The target is a rhodanese-like domain-containing protein from Cyanobacteriota.

Target sequence: MQSTSKPCCVNISPKEFLNLPNRPILIDVRMEIEYKTFRAPNARLVGMTDVLLGLRSKESRKNRWPQWLQDLTKKRDTPVAIICLAGQRSYLVGEQLAKAGFKEVYNIQGGMMEWCRLGLDVEKGEADAINAVVAAA

Its site includes the helical residues Glu32, Ile33, Glu34, Lys36, Thr37, Gln88, Arg89, Met113 and Cys116, with Met31, Phe38, Leu85, Gly119, Val122 and Lys124 in loops. The binder is a nanobody, with three variable loops (CDR1 to CDR3) on a framework, and is numbered sequentially along its chain.

Starting binder: EVQLVESGGGLVQTGGSLRLSCTASGSITSLDFQGWYRQVPGTQYELVAGITSGGETYYEDSVKGRFTISRDNAKNTLYLQMNSLKPEDTGMYYCAGVQLSLLEYSWGQGTQVTVSS

Backbone model:
């Protein structure tokens, strides 16, 4: 069920996420060691603390958010999805993003644990922290 | 598939120590990452300490200097030495491991750690 009521984070499964016609930008809020070990394809690491502190002020945001995420504050209709290990941290982050005015926010229910149980593809290793691959998403 | 079994939890007074063990069994080719997670009921899982196959380690800030993660590859056993325990360390501790060659994320049943004042 799609929700348009304000403000909420909508739980979706990994398969539902992959089937979205306008696939959201996927934000991984885990720790860097977890992310580098393995992650969902095209996931972008922004740790939970960095996301939350960047919501507190423009100054914190400038220091903690990658430029592509800062740019989304001017395009808050852009769909975003949040993933963590089991879906709990990412739901908290998603709720805070929705309260901050992001209009279409999803939580990947079950997180990377469910992703792996479903046998879905993963990426490994270092990620390009400066790569603005928004167009590739 | 890999099965993970935790042990070593219990009730301990503030300032005490515990050593958690996590023994892996089953079809093991490699564990690319292993970690200890904890959860206080009604809260999120937290990564407390982690270790990669290459030996890189991670510790949550609140446990640095008090907890030590280590691995005995001959016994397929992951350890968490917990010293100077505090009431806020109370929770259910889980070990987890990832075997990427099989796309397998394994999670143990948990062992309770309770630290009383």

All structures and binding outcomes here are computed, not measured. Every replacement is in the binder, and each mutant is built on and compared with the current lead, initially the starting design.

## Position 105

Problem: After changing tyrosine 105 to phenylalanine, is the binder predicted to attach better?

Solution: No, about as before. This CDR3 ring keeps the target's Phe38 and Leu85 and adds Met113. The hydroxyl seems dispensable on this nonpolar patch, but the current lead stays.

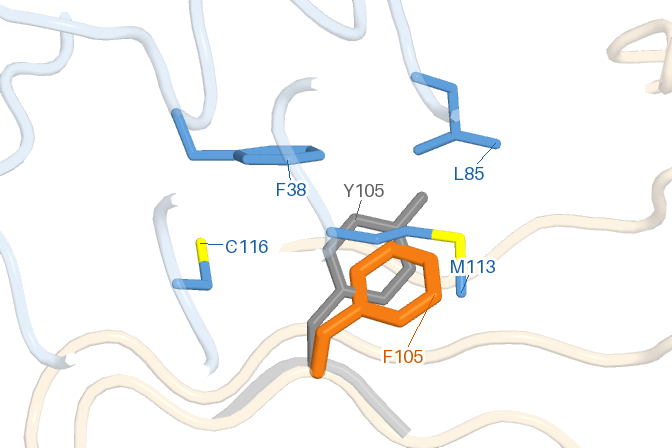
Tyrosine 105 to phenylalanine beside the target's Phe38, Leu85, Met113 and Cys116, with the old side chain gray, the new one orange and target residues blue. These views use one predicted model apiece and draw its polar contacts as dashes; some don't hold up in repeat predictions, and the text doesn't count them.

## Positions 32, 33 and 105

Problem: Would aspartate 32 to proline, phenylalanine 33 to proline and tyrosine 105 to phenylalanine together hurt predicted binding?

Solution: Yes, they are predicted to hurt, and are dropped. In CDR1, Phe33 rests against the target's Ile33 and Thr37, while Asp32 grazes Thr37. The mutant cannot be placed reliably. Since the replacement at 105 is harmless alone, suspicion falls on the prolines, which may distort the loop.

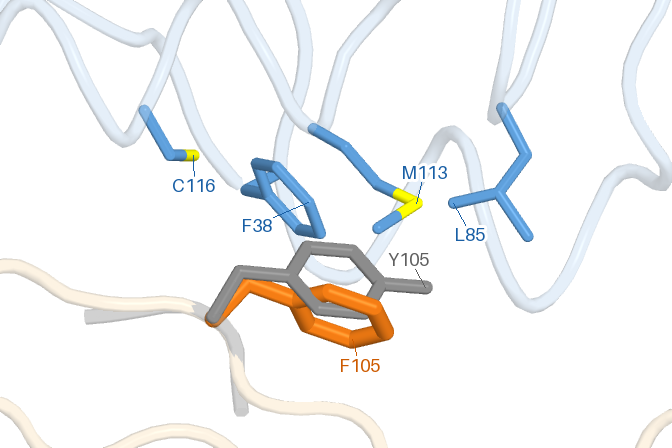
Tyrosine 105 to phenylalanine, with the mutant laid onto the earlier pose, near the target's Phe38, Leu85, Met113 and Cys116.

## Position 33

Problem: Say whether phenylalanine 33 to leucine is expected to hurt or help binding.

Solution: It helps in the prediction, giving a new current lead. Leucine keeps the ring's contacts with the target's Ile33 and Thr37 and also reaches Glu34. A smaller, more flexible nonpolar side chain probably fits this stretch of helix more closely.

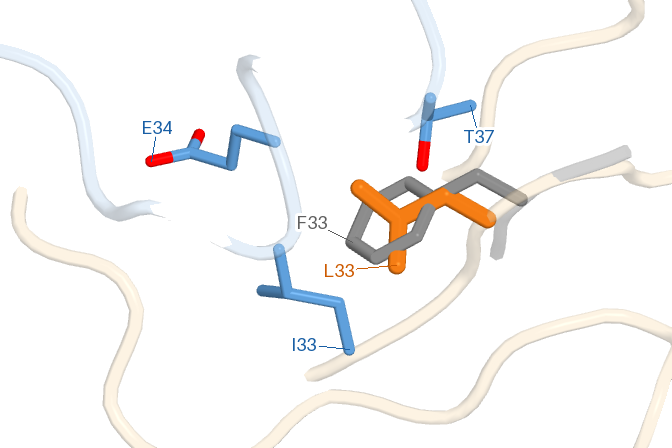
Phenylalanine 33 to leucine beside the target's Ile33, Glu34 and Thr37.

## Position 58

Problem: Is tyrosine 58 to glutamine harmful or helpful in the model?

Solution: Very helpful, apparently, and this mutant becomes the current lead. Both side chains reach from CDR2 to the target's Met31 and Ile33, but glutamine also hydrogen-bonds to the backbone of Glu32 and Ile33. Backbone groups at the start of a helix often lack partners, and supplying one likely explains the gain.

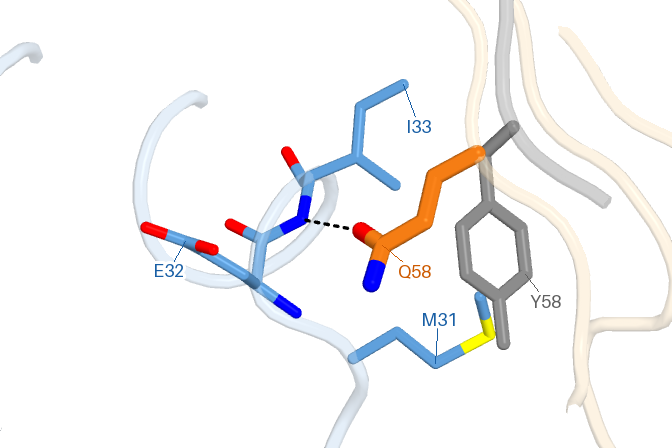
Tyrosine 58 to glutamine beside the target's Met31, Glu32 and Ile33.

## Positions 58, 98 and 103

Problem: Do glutamine 58 to tyrosine, valine 98 to threonine and leucine 103 to tyrosine leave predicted binding better or worse?

Solution: Far worse, so the current lead stands. No dependable pose emerges. The mutant reverses the helpful replacement at 58 and adds hydroxyls in CDR3, where Val98 meets the target's Phe38 and Leu103 meets Cys116 and Val122. Any of these could contribute.

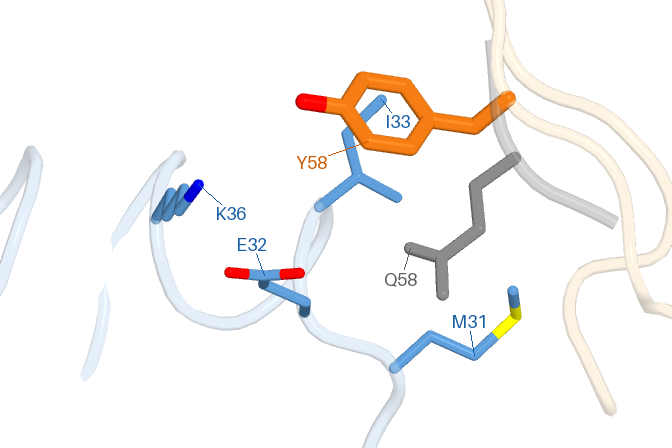
Glutamine 58 to tyrosine near the target's Met31, Glu32, Ile33 and Lys36.

## Position 50

Problem: Would the glycine 50 to valine mutant be expected to bind better or worse?

Solution: Far worse than the current lead, which is kept. In CDR2, valine presses on the target's Ile33, which glycine only skims, and the binder's Tyr105 gains the target's Cys116. However, the binder's Leu33 loses the target's Ile33 and Thr37, and its Leu47 loses Glu34. The added bulk seems to wedge these neighbours away.

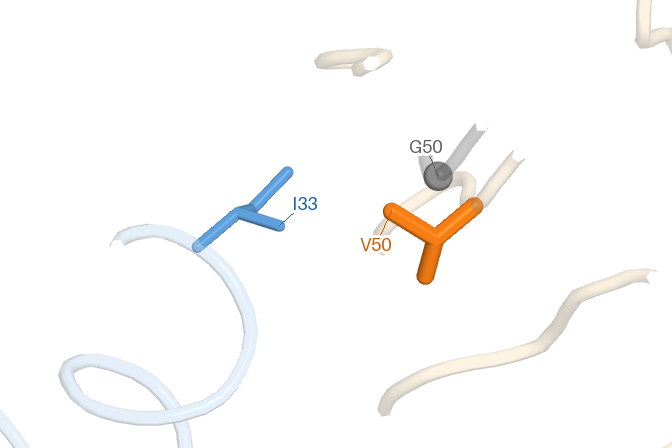
Glycine 50 to valine beside the target's Ile33.

## Position 51

Problem: After isoleucine 51 to tyrosine, does the modelled binder attach better?

Solution: No, about as before, and Ile51 stays. Either CDR2 side chain only brushes the target's Ile33. The framework's Tyr37 loses its hydrogen bond to the target's Glu34, at no evident cost.

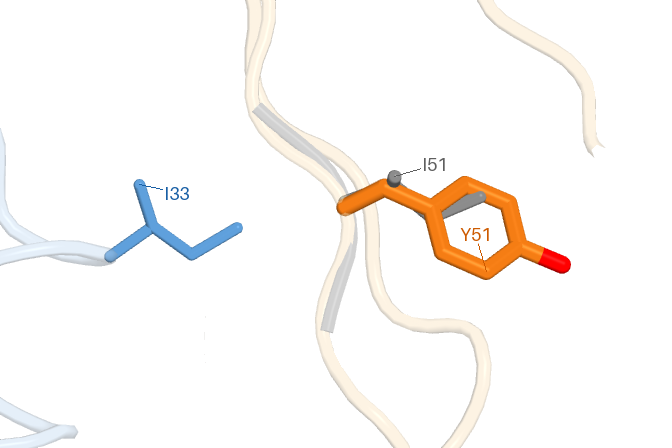
Isoleucine 51 to tyrosine near the target's Ile33.

## Position 59

Problem: Would tyrosine 59 to phenylalanine hurt how the binder is predicted to stick?

Solution: No, likely no real effect, so Tyr59 remains. This CDR2 ring scarcely meets the target's Met31, with or without its hydroxyl.

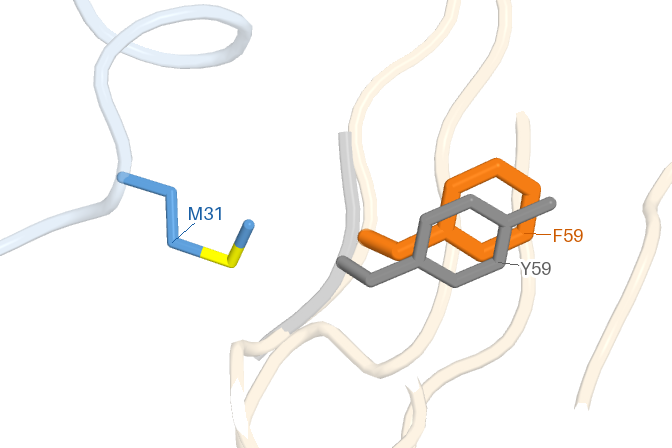
Tyrosine 59 to phenylalanine near the target's Met31.

## Position 33 again

Problem: Say whether leucine 33 to aspartate hurts or helps computed binding.

Solution: It hurts badly and is discarded. Leucine lies against the target's Ile33, Glu34 and Thr37, whereas the mutant has no trustworthy pose. Burying a negative charge beside an isoleucine and a glutamate would plausibly cost both lost hydration and repulsion.

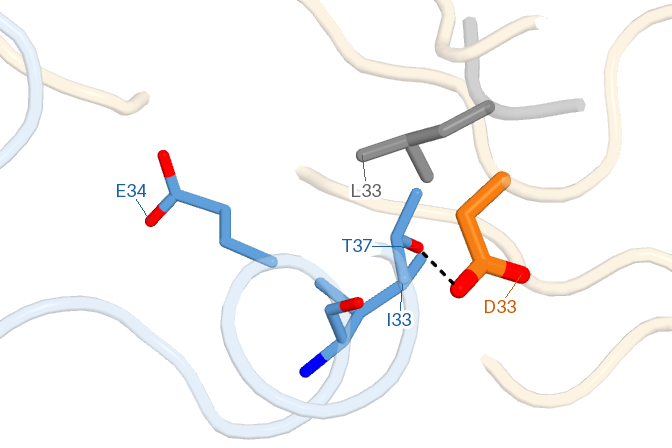
Leucine 33 to aspartate near the target's Ile33, Glu34 and Thr37.

## Positions 58, 98 and 105

Problem: Taken together, are glutamine 58 to histidine, valine 98 to phenylalanine and tyrosine 105 to phenylalanine predicted to be harmful or helpful?

Solution: Harmful, apparently, and the current lead holds. Histidine keeps the target's Met31 and Ile33 but lacks glutamine's backbone hydrogen bonds. Both new phenylalanines retain the old contacts and add the target's Cys116. The binder's Leu103 gains the target's Gly119, while its Leu100 loses Thr37 and Phe38. The missing hydrogen bonds are a plausible cause, though not an isolated one.

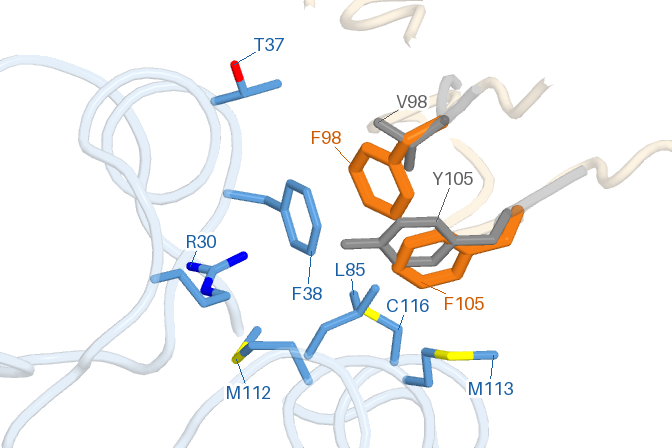
Valine 98 to phenylalanine and tyrosine 105 to phenylalanine near the target's Phe38, Leu85, Met113 and Cys116.

## Position 59 again

Problem: Tell me whether tyrosine 59 to isoleucine leaves modelled binding better or worse.

Solution: Neither; it looks about equal, and the replacement is not kept. Isoleucine remains marginal to the target's Met31. The binder's Glu60 picks up that methionine, while its Tyr37 again loses the hydrogen bond to the target's Glu34.

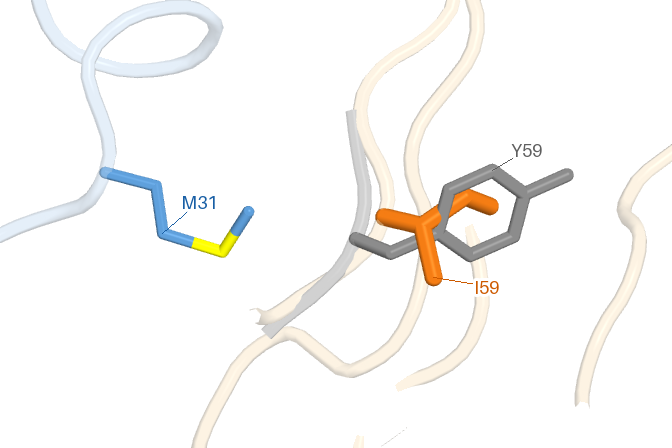
Tyrosine 59 to isoleucine near the target's Met31.

## Positions 33, 56 and 103

Problem: With leucine 33 to threonine, glutamate 56 to leucine and leucine 103 to tyrosine, should the mutant bind better or worse in the prediction?

Solution: Worse than the current lead, which stays. Threonine hydrogen-bonds to the target's Thr37 but gives up Glu34. Tyrosine keeps the target's Val122 but loses Cys116, and position 56 in CDR2 hardly reaches the target's Ile33 either way. The binder's Glu46 gains a salt bridge to the target's Arg89, and its Val98 gains Thr37. Lost packing may outweigh these additions, but no single replacement can be blamed.

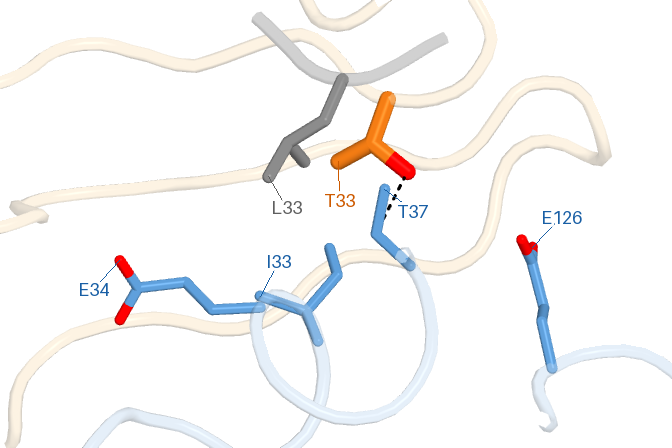
Leucine 33 to threonine near the target's Ile33, Glu34 and Thr37.

## Positions 57, 98 and 105

Problem: After threonine 57 to isoleucine, valine 98 to phenylalanine and tyrosine 105 to phenylalanine, is the binder predicted to attach better?

Solution: Yes, it is, and all three enter the current lead. Position 57 in CDR2 still only grazes the target's Ile33. Phe98 keeps the target's Phe38, Phe105 keeps Phe38, Leu85 and Met113, and both add Cys116. As before, the binder's Leu103 gains the target's Gly119 and its Leu100 loses Thr37 and Phe38.

The same rings accompany a predicted loss when paired with His58, which suggests that they suit this nonpolar patch but cannot make up for losing Gln58. A contribution from Ile57 cannot be excluded.

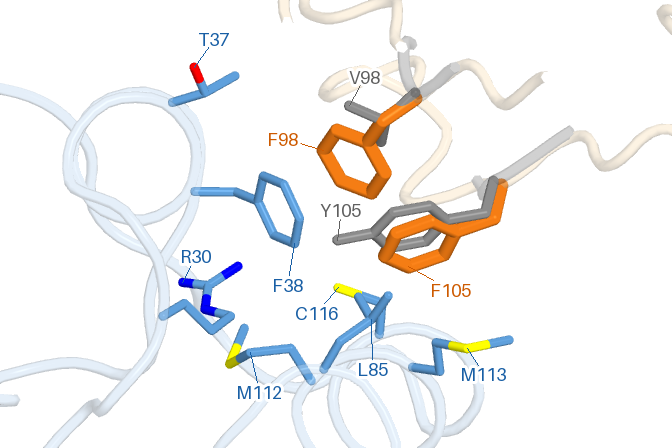
Valine 98 to phenylalanine and tyrosine 105 to phenylalanine beside the target's Phe38, Leu85, Met113 and Cys116.

## Position 102

Problem: Would leucine 102 to isoleucine hurt computed binding?

Solution: No, likely no real effect, and Leu102 stays. Neither side chain at this CDR3 position makes lasting contact with the target.

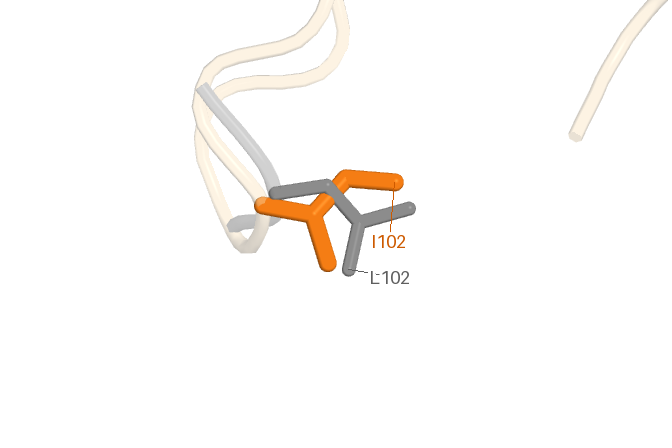
Leucine 102 to isoleucine, with no target residue close enough to draw.

## Position 31

Problem: Say whether leucine 31 to phenylalanine should hurt or help in the model.

Solution: Neither, so the current lead is unchanged. This CDR1 position has no consistent target partner before or after, leaving the ring little to contribute.

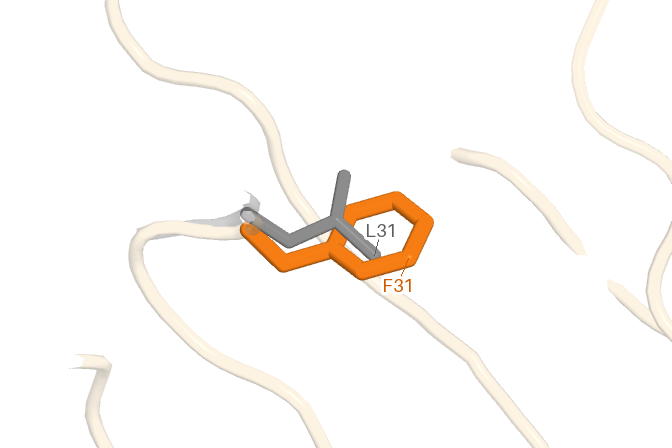
Leucine 31 to phenylalanine, with no target residue near enough to show.

## Back to position 33

Problem: Is leucine 33 to tyrosine predicted to be harmful or helpful?

Solution: Harmful, apparently, so leucine is retained. Like the original phenylalanine, tyrosine meets the target's Ile33 and Thr37 but misses Glu34. The binder's Tyr45 also loses a backbone hydrogen bond to the target's Arg89, and its Phe105 loses Cys116. A bulky ring here may shift the whole binder.

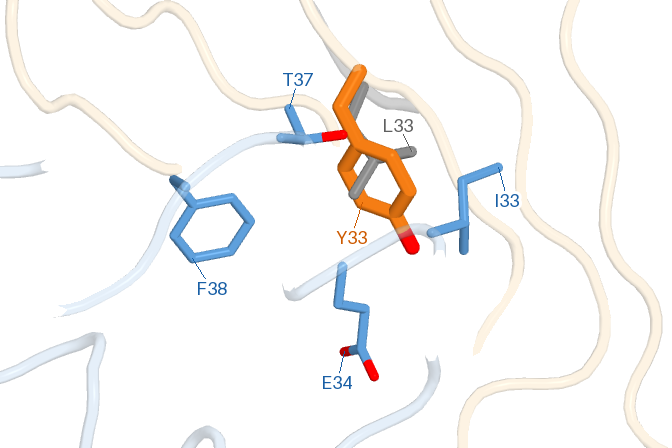
Leucine 33 to tyrosine near the target's Ile33, Glu34, Thr37 and Phe38.

## What the predictions favor

The best design carries Leu33, Ile57, Gln58, Phe98 and Phe105. Its interface is modelled with confidence, and its predicted binding is far better than the starting design's.

Final binder: EVQLVESGGGLVQTGGSLRLSCTASGSITSLDLQGWYRQVPGTQYELVAGITSGGEIQYEDSVKGRFTISRDNAKNTLYLQMNSLKPEDTGMYYCAGFQLSLLEFSWGQGTQVTVSS

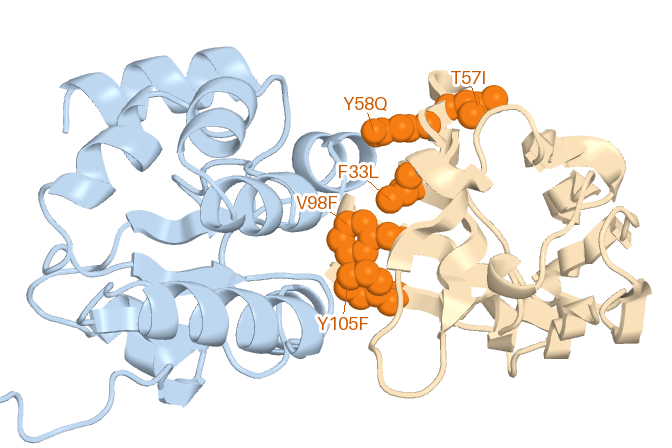
The final complex, with the target pale blue, the binder pale orange and side chains that differ from the start as orange spheres.

Around the target's Ile33, the predictions favor leucine at binder position 33, glycine at 50 to leave room, and glutamine at 58, which in the final model hydrogen-bonds to the backbone of the target's Ile33. On the patch formed by the target's Phe38, Leu85, Met113 and Cys116, they favor nonpolar packing from the binder's Phe98 and Phe105, though this pair improves the prediction only alongside Ile57 and Gln58.

The binder's Leu103 covers the target's Cys116, Gly119 and Val122. Its framework residues Tyr37, Tyr45, Leu47 and Trp107 add contacts, and its Glu56 forms a salt bridge with the target's Lys36, but none of these is tested alone.

The predictions argue against aspartate or an aromatic ring at binder position 33, bulk at 50, giving up Gln58 and, less certainly, prolines in CDR1. The replacements tried at binder positions 31, 51, 59 and 102 make little predicted difference.